# Nanobody design against a protease inhibitor I42 family protein

This site on a protease inhibitor I42 family protein from the Bacteroidota/Chlorobiota group mixes tryptophans and a leucine with charged and hydroxyl-bearing side chains. A binder has to cover the greasy surfaces while compensating any polar groups it takes away from water. All structures and outcomes described here came from computation, not measurement.

Target sequence: MRNYFIILMFSLTYLGCNSKGSNSINRVDYDIEVGELFQVELNANRTTGYSWKWMNSESISIVDSIDLSYKPDTSALVGSGGAEIWIFKGMKPGIDSLKFEYSRPWEQNSVSKSKVVTIRVK

Starting nanobody: QVQLAESGGGLVQPGGSLRLSCSASGGFSRLYIMGWYRQAPGKQRELVASIDLDGSGYTNYADSVKGRFTISRDNVEKRVYLEMNNLKPEDTAVYYCNAQGLKGQYWGQGTQVTVSS

The two are predicted to dock like this:
Amino acid sequence: MRNYFIILMFSLTYLGCNSKGSNSINRVDYDIEVGELFQVELNANRTTGYSWKWMNSESISIVDSIDLSYKPDTSALVGSGGAEIWIFKGMKPGIDSLKFEYSRPWEQNSVSKSKVVTIRVK
Amino acid sequence: QVQLAESGGGLVQPGGSLRLSCSASGGFSRLYIMGWYRQAPGKQRELVASIDLDGSGYTNYADSVKGRFTISRDNVEKRVYLEMNNLKPEDTAVYYCNAQGLKGQYWGQGTQVTVSS
């Protein structure tokens, strides 16, 4: 059971009912309006050659990616990592999930972690 | 849509140098990694070098080229260079530019590098 709860749903209780077959507001990571920008932050260590890839971009029409930058952890030791900051824009109403994989682009079967982010655009 | 144009390949003697250039044109996607791969006859395509374009500047090199090859970027344009020094016969291959965008990757057509006496 995931505890939440999800900060963006601070007024909603995020609890352990496991009704996974429904699209409900309790499982939305970002709830935005058409034209609104939102930011997905993904932990990354670019010194290793690993980076995030948006795997299902061709099947998603409710948002579009507009920018990507890398923010290293400036307070930390060499090689301590950082984050990729992905900027998206709501394009049309709907609900869908963005799927990301963390890999070395040149290396087959190098996926080491993944992330799913559920977006509602209203 | 992004298009990649390579230049700088050619025939060179062992110990010689070449500089490859790749420029990206088209305006829709930000590119965040660019690099060079190579494919010799009968071998799989392999990474030669890559460089991050999003301000980090991190580079990666194949072990076989470390100390001889240097990847660099133009800060103003989406352009990368591969400086190849002390070239050896085993560096003979077709060299491909690659770029990673927000929605996928792009490949150039390739440029032949031949190291032979």

Numbering is sequential along each chain, not by an antibody scheme. Every replacement was made in the binder, on the running best, which was initially the starting nanobody.

1. D54Y and K103S replaced two charged residues. In CDR2, D54 had formed a salt bridge with target R46; in CDR3, K103 had paired with target D64 and contacted W54 and S57. The calculation strongly disfavored the variant. No reliable pose emerged, plausibly because both charge pairs were removed.

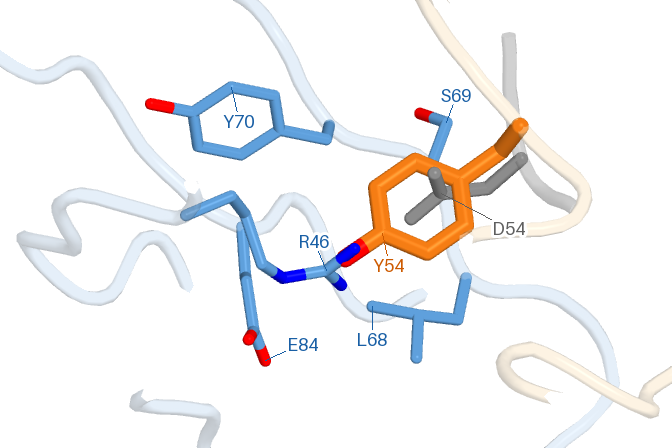
D54Y overlaid on the earlier pose near target R46 and Y70, with the old side chain gray, the new one orange and target residues blue. In every panel, a dashed line is a polar contact in that particular model; the text goes by what most predictions agree on, which may be fewer bonds.

2. Y32E came with Y58W. Y32 in CDR1 had hydrogen-bonded to the backbone of target W52 and lain against L68, while Y58 in CDR2 had rested on target R46, T47 and Y70. The pair greatly underperformed in silico. It could not be placed with confidence, suggesting that at least one tyrosine supplied a fit its replacement lacked.

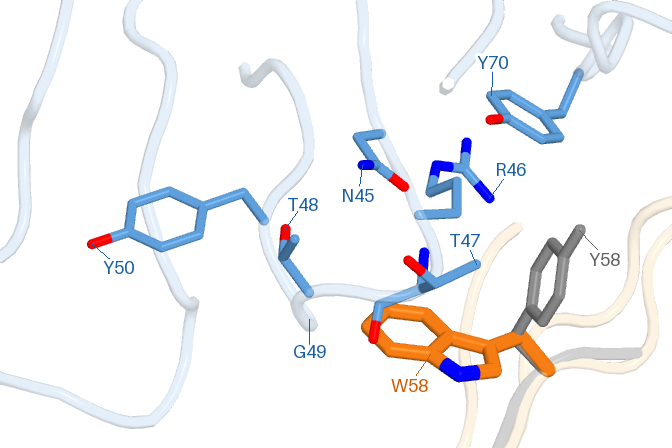
Y58W overlaid on the earlier pose near target R46, T47 and Y70.

3. D54E lengthened the acid paired with target R46, and S56G removed a CDR2 side chain that grazed target R46 and Y70. This was predicted to be deleterious. The pose was uncertain; a displaced carboxylate or a looser loop may have been responsible.

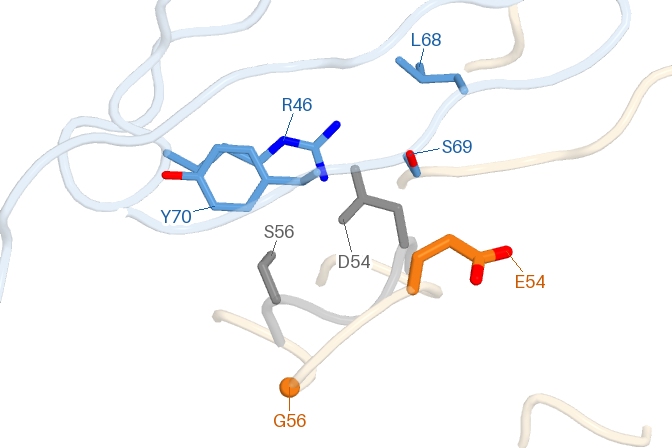
D54E and S56G near target R46 and Y70.

4. Y32H and Y58E altered the tyrosine beside target W52 and L68 and the one on target R46, T47 and Y70. The calculation disfavored them. No dependable pose resulted, so an acid near target R46 apparently could not offset the loss of both tyrosines.

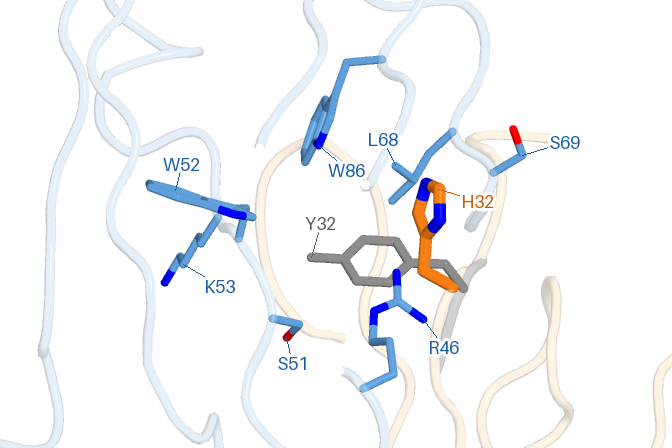
Y32H overlaid on the earlier pose near target W52 and L68.

5. Y58F took the hydroxyl from the ring on target R46, T47 and Y70, while L102Q replaced a CDR3 leucine lying against target S65, D67, L68 and W86. The combination was predicted to be strongly deleterious. With no settled pose, the contacts offered no explanation.

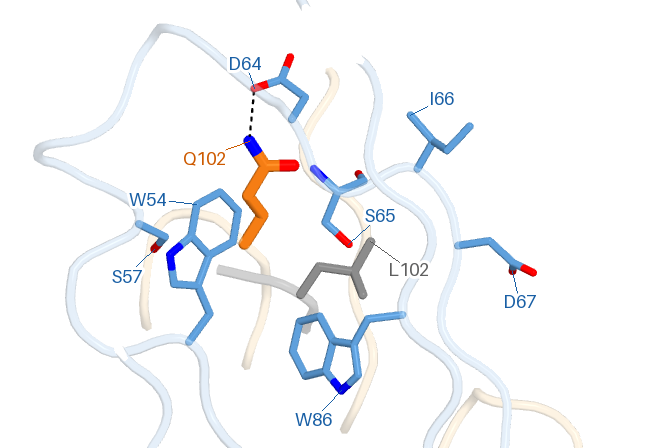
L102Q near target S65, D67 and W86.

6. I33L changed a CDR1 residue that skimmed target S51, and L102D put an acid in place of the leucine on target S65, D67, L68 and W86. The pair was strongly favored by the calculation and became the running best. D102 hydrogen-bonded to target S65 and stayed against L68 and W86, while L33 brushed target P105 and W106. Binder K103 shifted its packing from target W54 to S65, binder D52 lost its salt bridge to target R46, and binder Y58 left target Y70. The new hydrogen bond may have helped, although neither replacement was tested alone.

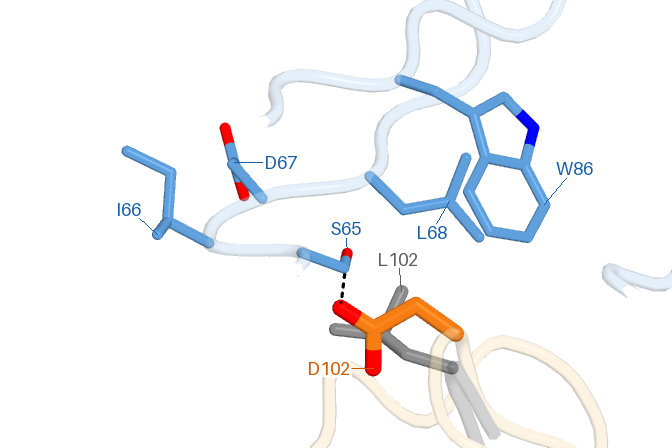
L102D near target S65, L68 and W86.

7. D54E extended the partner of target R46, and Q105E charged a CDR3 residue lightly touching target K53. In silico, the variant underperformed by a wide margin. E105 paired with target K53 and binder D52 regained target R46, but E54 lost its own salt bridge. Aspartate's shorter reach at 54 probably mattered more than the added pairs.

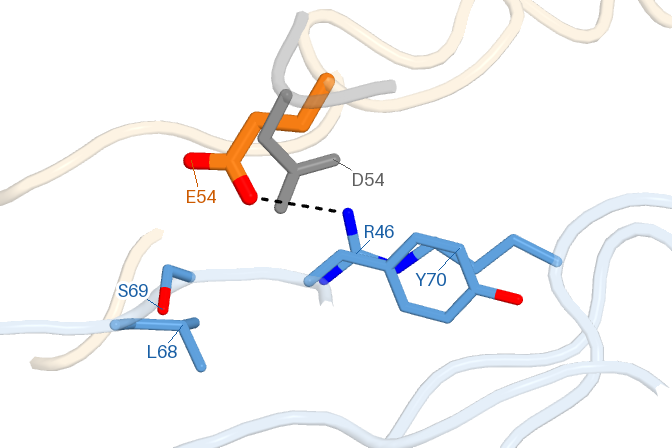
D54E near target R46, S69 and Y70.

8. R30G removed a CDR1 arginine that paired with target D67 and lay on L68; D102L replaced the hydrogen-bond partner of target S65. Together they were strongly disfavored by the calculation. G30 made no lasting contact, and L102 packed along target S65 to L68 and on W86 without the hydrogen bond. Either loss could have outweighed the restored bridge from binder D52 to target R46.

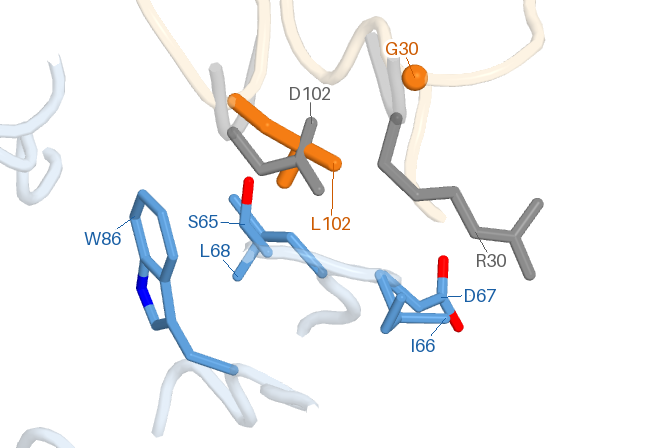
D102L and R30G near target S65, D67 and L68.

9. Y58N replaced the ring on target R46 and T47. Alongside it, K103L replaced the lysine that paired with target D64 and hydrogen-bonded to the backbone of S65. The predicted effect was severely deleterious. No clear pose remained, perhaps because asparagine offers little packing surface and leucine's side chain can make neither polar contact.

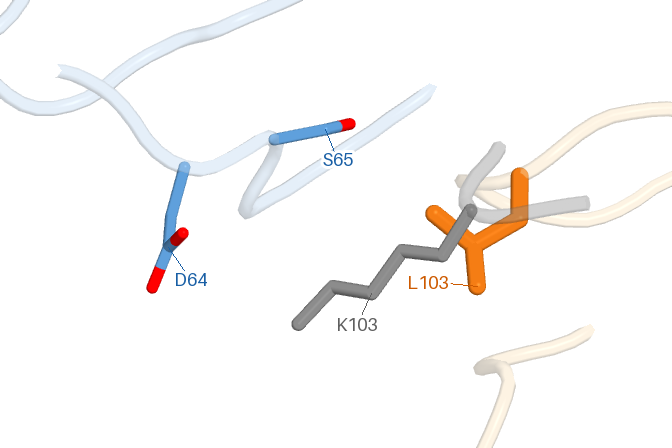
K103L near target D64 and S65.

10. S50F enlarged a CDR2 serine at the edge of target W106, and K103Q neutralized the partner of target D64. This round greatly underperformed in silico. The binder's placement was unreliable, which could reflect the added bulk or the missing charge.

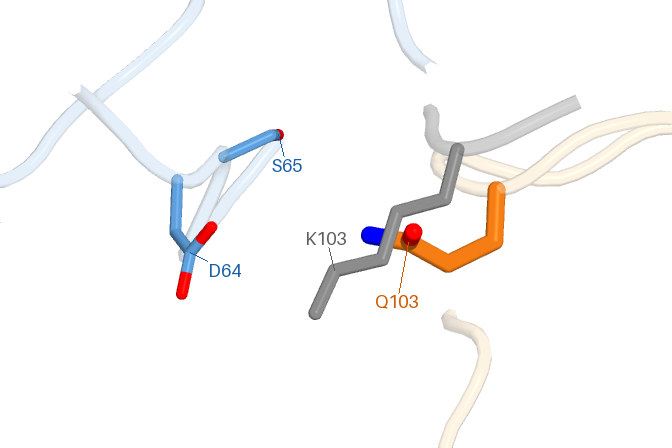
K103Q near target D64 and S65.

11. D52T removed a CDR2 acid that now only grazed target R46, and Y58E substituted an acid for the ring on target R46 and T47. The calculation heavily disfavored the pair and gave no trustworthy pose. Relocating the charge apparently could not replace the original arrangement of acid and ring.

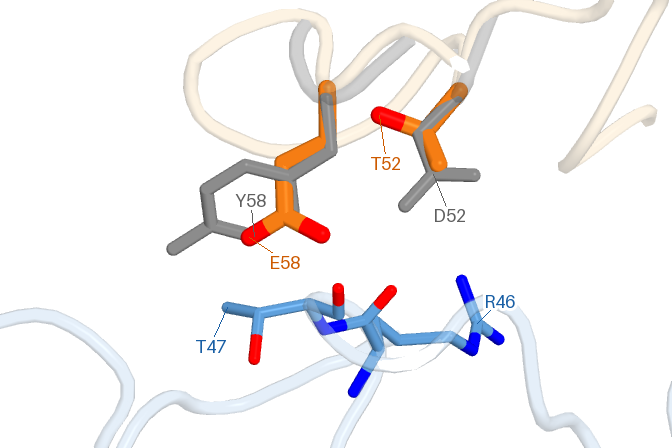
Y58E and D52T overlaid on the earlier pose near target R46 and T47.

12. D54N alone turned the acid paired with target R46 into an amide. It was predicted to be strongly deleterious. The pose became uncertain, and because asparagine is nearly the size of aspartate, the lost charge was the likely cause.

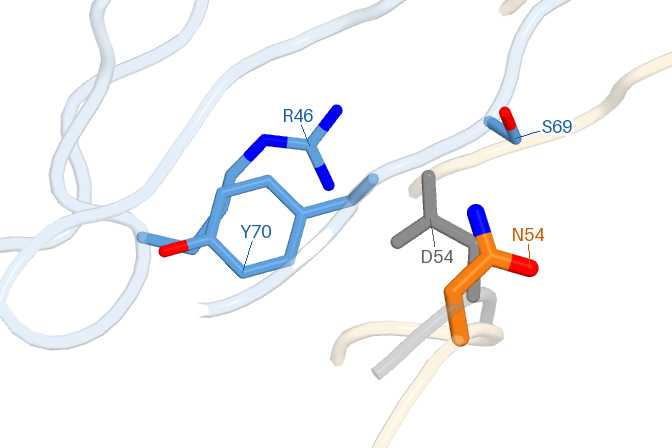
D54N overlaid on the earlier pose near target R46, S69 and Y70.

13. R30I alone exchanged the arginine on target D67 and L68 for a branched hydrocarbon. It outperformed the running best in silico and was carried forward. I30 lay against target I66 and D67, and binder D52 again paired with target R46, while binder D102 and K103 lost packing on target L68 and S65, respectively. Exposed salt bridges compete with water, so nonpolar contact may have been worth more than the arginine's bridge.

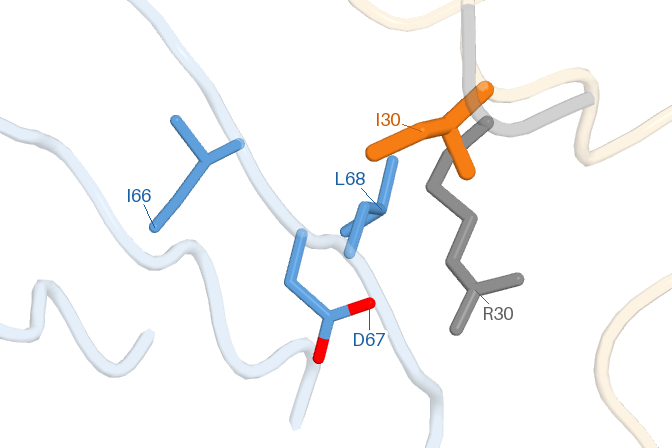
R30I near target I66, D67 and L68.

14. S56G removed a side chain with no persistent target contact, and Q105E replaced the glutamine brushing target K53. The pair was predicted to be beneficial, and both were kept. G56 still made no lasting contact and E105 only grazed target K53, so the contacts did not explain the gain. Backbone freedom or longer-range attraction may have contributed.

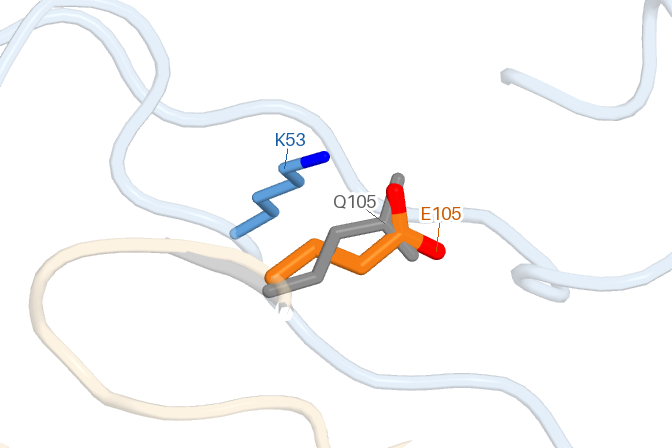
Q105E near target K53.

15. S50F and G55S enlarged CDR2 residues that lightly touched target W106 and Y70, respectively. The result was predicted to be neutral, and the running best stood. F50 settled against target W106, while S55 remained marginal. This apparent tolerance of phenylalanine pointed to K103Q as the likelier problem in round 10.

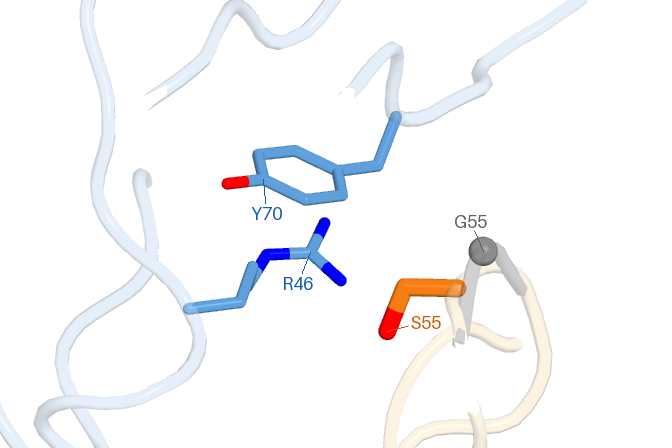
G55S near target R46 and Y70.

16. I30G removed the side chain resting on target D67, and D102L replaced the acid bonded to target S65. The calculation strongly disfavored the variant. G30 made no stable contact, and L102 offered only packing. Binder Y58 regained target Y70, but binder L33 lost target P105 and binder K103 lost its bond to the target S65 backbone. As in round 8, the cost could have come from either position.

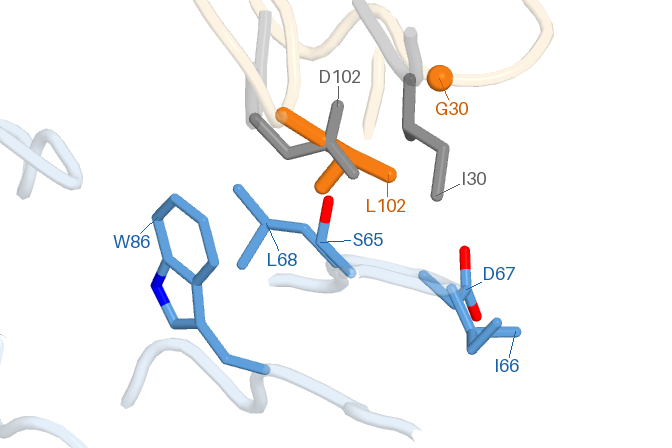
D102L and I30G near target S65, D67 and W86.

The best design overall came from round 14. It carried R30I, I33L, S56G, L102D and Q105E, greatly outperformed the start in silico and had a confidently predicted interface.

Final nanobody: QVQLAESGGGLVQPGGSLRLSCSASGGFSILYLMGWYRQAPGKQRELVASIDLDGGGYTNYADSVKGRFTISRDNVEKRVYLEMNNLKPEDTAVYYCNAQGDKGEYWGQGTQVTVSS

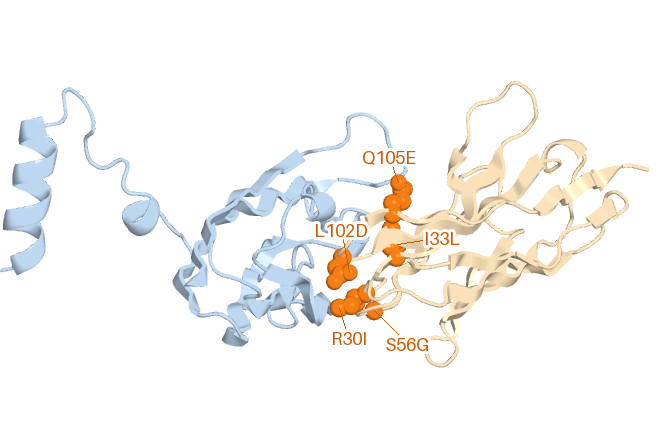
The final complex, with the target pale blue, the binder pale orange and side chains that differ from the start as orange spheres.

The predictions favored aspartate at binder position 54, supported by D52 and Y58, around target R46. In CDR3 they favored lysine at 103 for target D64 and, together with L33, aspartate at 102 for target S65. In CDR1, isoleucine was preferred to arginine at 30, and Y32 kept its bond to the target W52 backbone. Binder Y37, L47, N60 and Q100 covered target W106 and P105 but were never varied.

The clearest change to avoid was neutralizing binder D54. Lengthening it, removing the charge at 103, replacing Y32 or Y58, and combining glycine at 30 with leucine at 102 were also disfavored by the calculation, although that evidence came only from paired replacements.